User: The target is a bacterial ABC transporter substrate-binding protein: MTTERAQALLVLADPMTFFHRRELAGLAIKHRLPMMGSLREFAEAGSLMSYWADTADLSRRAASYVDRILKGAKPGDLPIEQPTKFELVTNLKTAKTLGITIPQSVLLRADRIIE

The starting antibody Fv, numbered sequentially along each chain, is: VH: QVQLQQSDAELVKPGASVKISCKASGYTFTSSYMHWAKQKPEQGLEWIGYIDPADGETKYNEKFKGKATLTADKSSSTAYMQLNSLTSEDSAVYFCKRNYGDHWGQGTTLTVSS VL: DIQMTQSPASLSVSVGETVTITCRASENIGLMLAWYQQKQGKSPQLLVYAASRLFDGVPSRFSGSGSGTQYSLKINSLQSEDFGSYYCQHKKNHILTFGGGTRLEIK

This is the structural model for those sequences.
């Protein structure tokens, strides 16, 4: 994504952006665009940052829901569960490649740092 | 500017309970977890637990389950830690700490004396 | 449970000397390591975050380094105001783990 008006790229999670996360991150780096992903896996794939609910936690909660339905619970009777954790991940390797110093205020909030 | 103001030092007898407060200002109280830590004289820091002021969720160091209870009052922007069944082992300085950034309360000295 | 082993427990040194304090984690902690200074009767104050990034306002004679399981705080040319206690801290899933501390005393 290289236009004279674009200074950064925000990638929202859906199945298509997730499957192509490494390609998207690679293209962002090639075009020298900071990319922010949603899920941790985007930062692992090379986005500068990601911020979203913990996918392991979400998957575990979803599996518990399915198990309860298979054991006879009606979907309408189950409580709505919301994620209790949000994770900010920063990728210092990508930051170095892009020549970006992540600000103190952001890095102090990071829950995980990729080097 | 962010400030965490803790309640005054306490002198209490064994078996009593105490409630230490930590009043937050300079930021949105519900935007950050609040931690509590214990420091006995000339000893290191020990994490007690955290509370999310937004919804009251807590997590405790196993050592402090049953000893400490963390609560928060959104309307006064104040976090609380109650310590029960006090013994001399609970004599320490207790700190609150904001999860994000570098902000600690000034510490509250608790002395449990018979 | 992650354990942080900090050494030395105490150190007696003179103004102008250089010291190194180490913190060893029981598992890889991925640069999620901070260093705090604590003066007697005061709350801890942040020196270094993200293992090696110096907090705003901290003198450049302080530096952090390390990765994986081993981390260090170095203080070059000690000043009189540097005496006190030092702690490393790791954070994972909002759980804090502190090192045992290092008391830095004037010789």

All structures and outcomes here are model predictions rather than experimental measurements.

What does the light-chain substitution L:Y49S do?

Reply: Predicted affinity is lower. This framework tyrosine lies against Q104, L107 and L108 on a target helix. Serine hydrogen-bonds to Q104 and still touches L108, but loses L107, while L:D56 loses its side-chain bond to Q104. The leucines probably need the ring's broad surface.

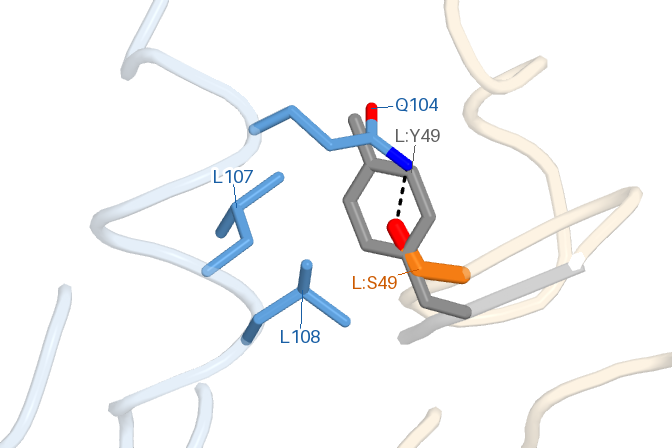
L:Y49S beside Q104, L107 and L108, with the old side chain gray, the new one orange and target residues blue. In every panel, a dashed line is a polar contact in that particular model; some don't hold up in repeat predictions, and the text doesn't count them.

User: What about L:D56H with L:N93Q?

Reply: This candidate is far less likely to bind, by the model. L:D56 in CDR-L2 hydrogen-bonds to target Q104 through both backbone and side chain, whereas L:N93 in CDR-L3 has no stable contact. The pair yields no reliable pose, so losing the aspartate is only a suspected cause.

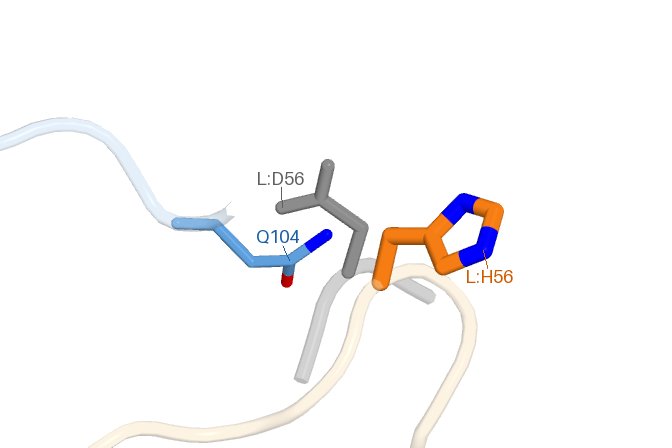
L:D56H with target Q104.

User: And H:Y33I, in the heavy chain?

Reply: The modelled interface improves, making this the best design so far. Neither side chain at this CDR-H1 position holds a steady contact, but H:D52 now meets target K85 and H:A54 meets T84. Removing the ring may let CDR-H2 settle closer, even though H:D55 approaches the like-charged target D57.

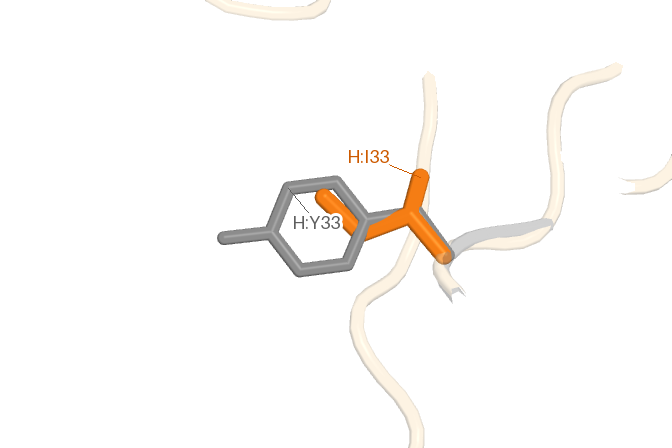
H:Y33I, with the old binder overlaid on the new pose and no target residue near enough to draw.

User: Keeping H:I33, how does L:R53Q fare?

Reply: It is expected to reduce affinity. The CDR-L2 arginine rests on target L107 and hydrogen-bonds to the backbone of I102. Glutamine keeps the packing but loses the bond, perhaps because it is too short.

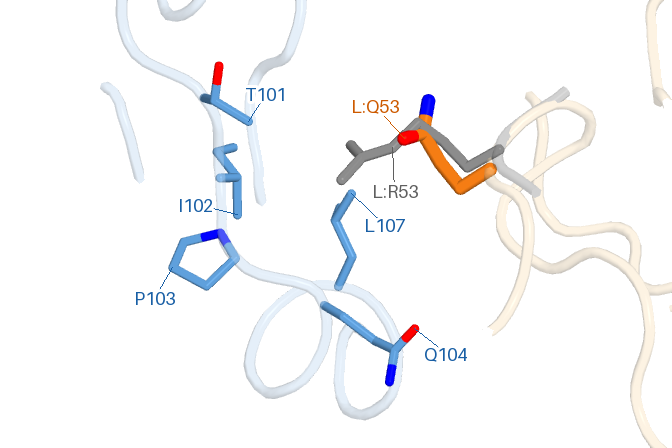
L:R53Q near target I102, Q104 and L107.

User: What happens with L:G30D?

Reply: Predicted affinity is much lower. The CDR-L1 glycine grazes target I113 and E115, and aspartate only brushes R112 and I113. L:A50 also leaves L107, and L:R53 loses its bond to I102. A negative charge near E115 may be unwelcome.

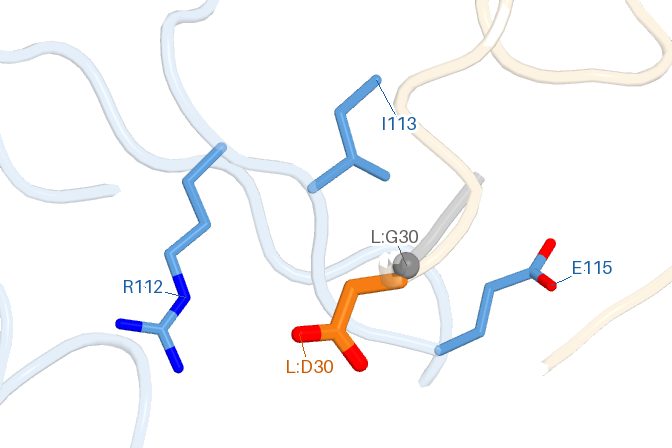
L:G30D beside target R112, I113 and E115.

User: Does L:F55Y change anything?

Reply: Predicted affinity is essentially unchanged, so the phenylalanine stays. Both rings sit against target Q104 and L108 from CDR-L2, and the added hydroxyl finds no partner.

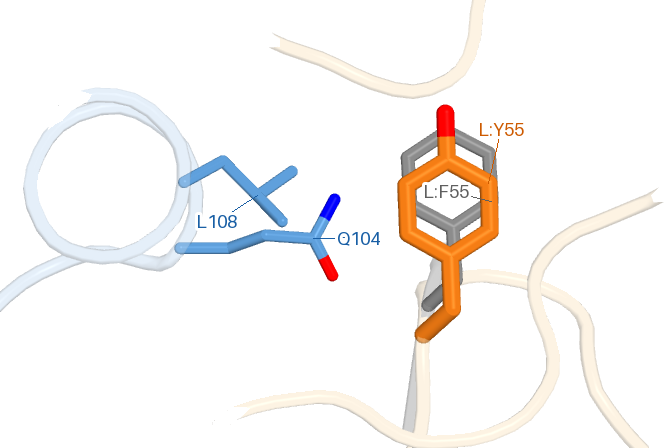
L:F55Y with target Q104 and L108.

User: How about L:K92E?

Reply: It is expected to enhance affinity and joins H:I33 in the best design so far. The CDR-L3 lysine has no lasting contact, while glutamate lightly touches target R112. Reversing the charge beside an arginine plausibly helps, although no salt bridge appears. The gain comes despite L:A50 and L:R53 leaving L107 and L:R53 losing its bond to I102.

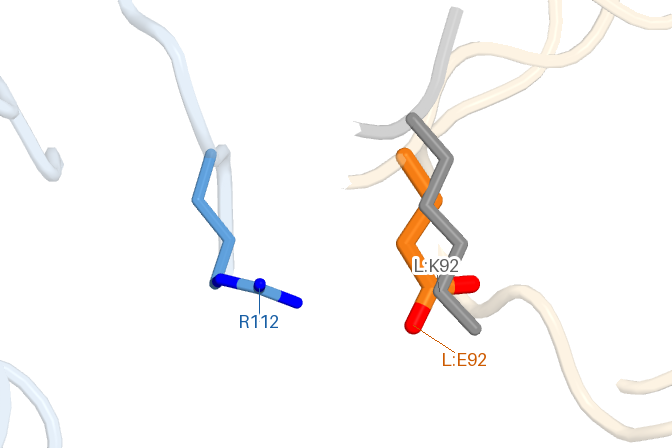
L:K92E next to target R112.

User: From there, what do H:A54G and H:Y100Q do together?

Reply: The modelled interface deteriorates sharply. In the best design so far, H:Y100 in CDR-H3 packs against and hydrogen-bonds to both R109 and D111 of the target. Glutamine keeps only the R109 packing, while glycine at H:54 skims T84 just as alanine does. The lost tyrosine contacts are the likelier cause, though this pair cannot establish that.

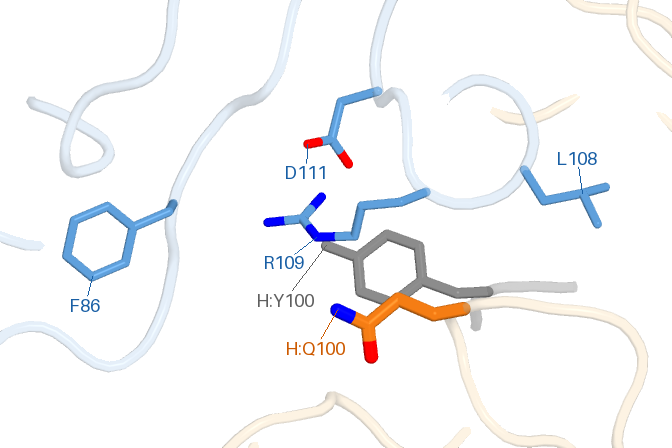
H:Y100Q among target F86, L108, R109 and D111.

User: And H:Y100A with H:G101A?

Reply: By the model, this candidate is less likely to bind. Alanine at H:100 touches target R109 but gives up both hydrogen bonds and the D111 packing. H:A101 forms a backbone-to-backbone bond with L108, which glycine merely grazes. New bonds from H:N99 to D111 and from L:Y49 to Q104 may also soften the loss.

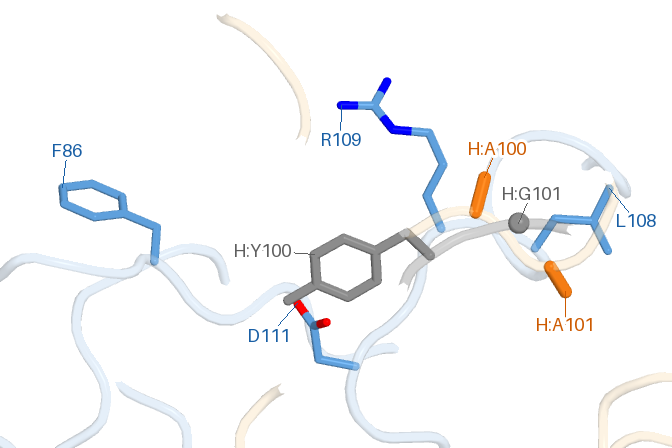
H:Y100A and H:G101A with target L108, R109 and D111.

User: What about H:Y100F?

Reply: Predicted affinity is far lower. Phenylalanine still lies against target R109, but both hydrogen bonds and the D111 packing disappear. Since only the hydroxyl is removed, that group seems to secure the ring between these charged residues.

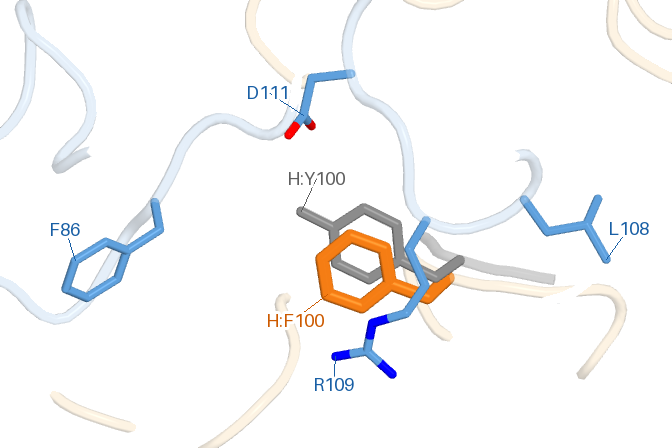
H:Y100F with target F86, R109 and D111.

User: And H:Y100Q alone?

Reply: It is expected to reduce affinity greatly, so the earlier pair's drop does not require H:A54G. Again only the R109 packing survives at this position, and L:R53 returning to L107 does not compensate. A polar tip apparently cannot do the job without tyrosine's reach and rigidity.

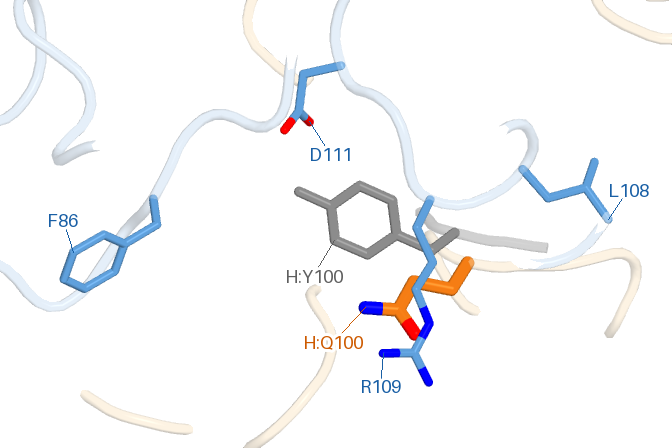
H:Y100Q near target L108, R109 and D111.

User: How do L:D56W and L:N93L fare together?

Reply: Binding becomes much less likely, by the model. L:D56 holds target Q104 through hydrogen bonds, while L:N93 by now brushes R40 and R112. No dependable pose emerges to explain the result, and both pairs tried at these positions leave the individual effects unresolved.

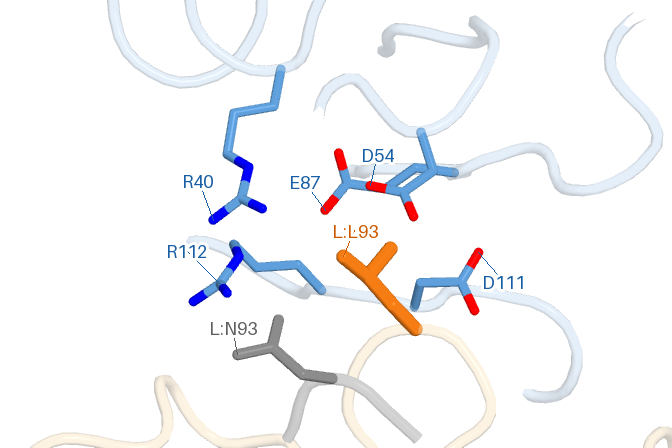
L:N93L near target R40, D111 and R112.

User: What does L:K91R do?

Reply: The modelled interface is about as good as before, and the substitution is not kept. Unlike the lysine, which has no consistent contact, this CDR-L3 arginine hydrogen-bonds to the backbone of target A110. L:R53 also regains I102 and L107. Why these additions bring no benefit is unclear.

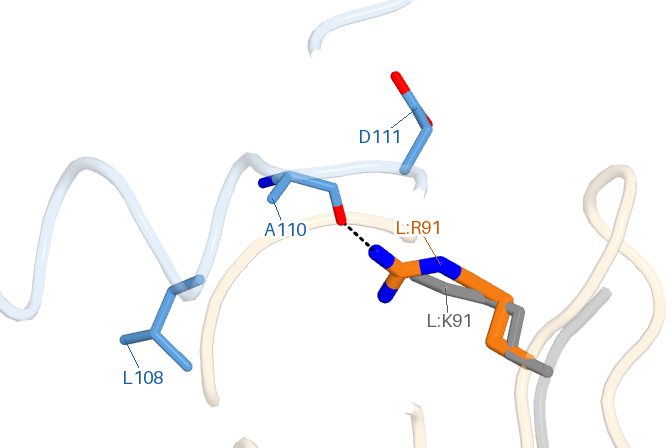
L:K91R with target L108, A110 and D111.

User: What if L:G30S accompanies L:K91R?

Reply: Predicted affinity is higher, and both enter the best design so far. Where glycine now has no steady contact, serine hydrogen-bonds to the backbone of I113 on a target strand. L:R91 again bonds to A110, L:R53 regains its contacts and L:A50 returns to L107. Since L:K91R alone is neutral, the small, uncharged serine seems to make the difference, at least alongside that arginine.

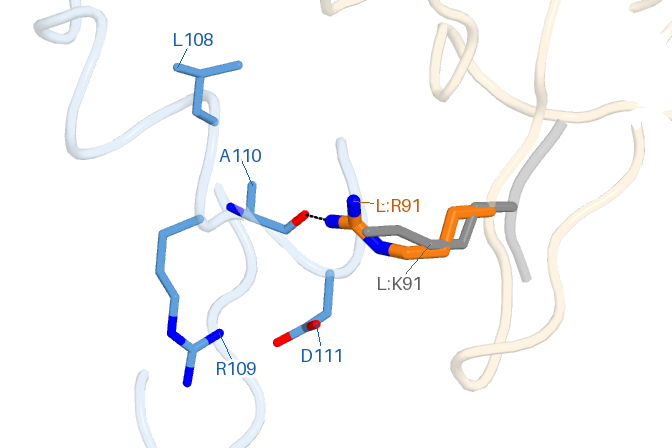
L:K91R beside target R109, A110 and D111.

User: On that background, what about H:I33E with L:L31F?

Reply: The modelled interface deteriorates markedly. Glutamate loses isoleucine's faint touch on target K85, while phenylalanine in CDR-L1 covers I113 and E115 as leucine does. H:D52 and H:D55 lose their packing and salt bridge with K85, and H:Y100 its bond to R109, despite a new salt bridge from L:R91 to D111. Extra negative charge may unsettle the acidic CDR-H2, but either substitution could be responsible.

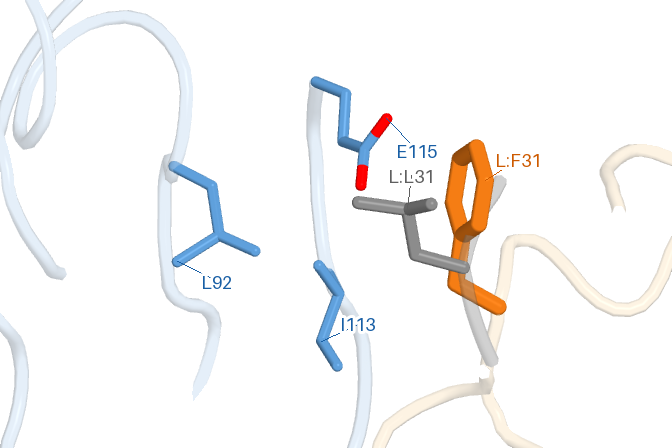
L:L31F with target L92, I113 and E115.

User: And L:Y49R?

Reply: A large reduction in affinity is expected. Tyrosine covers target Q104, L107 and L108, whereas arginine gives no trustworthy pose. Together with the serine result, this suggests that the leucine patch prefers a broad, uncharged ring.

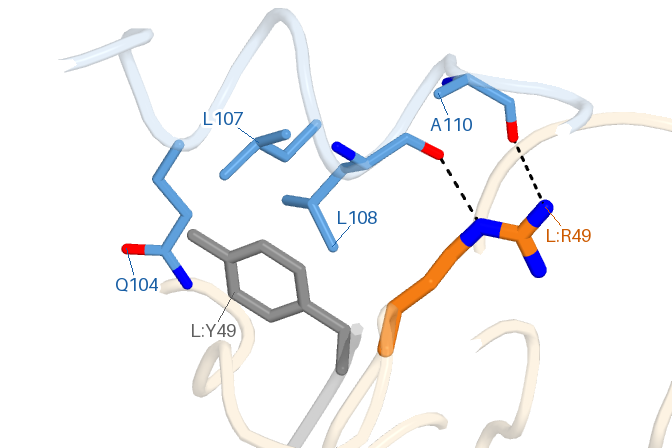
L:Y49R near target Q104, L107 and L108.

User: What does H:G101L do?

Reply: Predicted affinity is lower. Leucine turns glycine's glancing contact with target L108 into packing and a backbone hydrogen bond. However, neighbouring H:Y100 loses its bonds to R109 and D111, and L:A50 leaves L107. The added bulk probably shifts CDR-H3, trading away more valuable contacts.

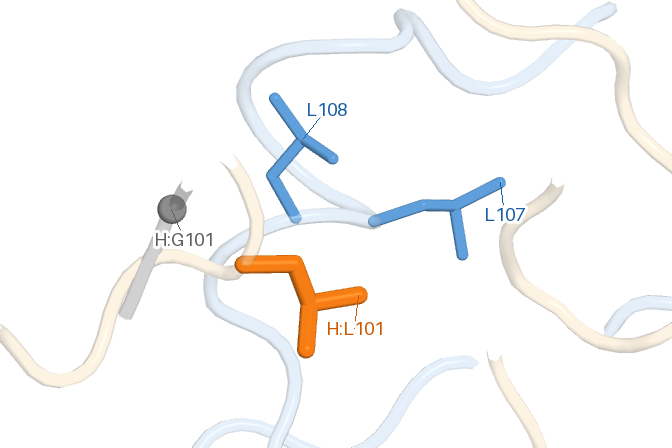
H:G101L beside target L107 and L108.

User: Which design is best overall, and what does this target want?

Reply: The best combines H:Y33I, L:G30S, L:K91R and L:K92E. It is far more likely to bind than the start, by the model, although its interface is predicted with only moderate confidence.

Its sequence is: VH: QVQLQQSDAELVKPGASVKISCKASGYTFTSSIMHWAKQKPEQGLEWIGYIDPADGETKYNEKFKGKATLTADKSSSTAYMQLNSLTSEDSAVYFCKRNYGDHWGQGTTLTVSS VL: DIQMTQSPASLSVSVGETVTITCRASENISLMLAWYQQKQGKSPQLLVYAASRLFDGVPSRFSGSGSGTQYSLKINSLQSEDFGSYYCQHRENHILTFGGGTRLEIK

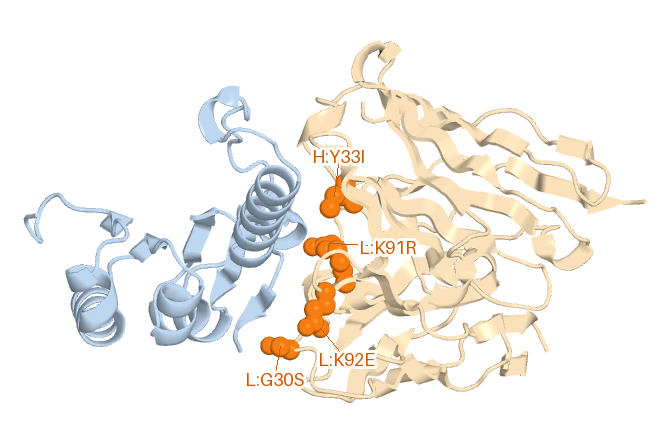
The whole final complex, with the target pale blue, the binder pale orange and the changed side chains as orange spheres.

The predictions favor tyrosine at H:100, with ring and hydroxyl engaging target R109 and D111, and glycine beside it at H:101. The helical patch of Q104, L107 and L108 suits aromatic side chains: tyrosine at L:49 and either phenylalanine or tyrosine at L:55. Around it, arginine at L:53 reaches the I102 backbone and aspartate at L:56 bonds to Q104, though L:56 is never varied alone.

Along target residues A110 to E115, the predictions favor nonpolar packing from L:L31 and L:M32, backbone hydrogen bonds from L:S30 and L:R91, and glutamate at L:92 near R112. Isoleucine at H:33 appears to help the acidic CDR-H2 approach the target, where H:D52, H:D55 and H:E57 all form salt bridges with K85, H:D55 another with R61, and H:E57 another with R60.

They argue against aspartate at L:30, serine or arginine at L:49, glutamine at L:53, and any substitution that costs H:Y100 its hydrogen bonds, even when it adds contacts elsewhere.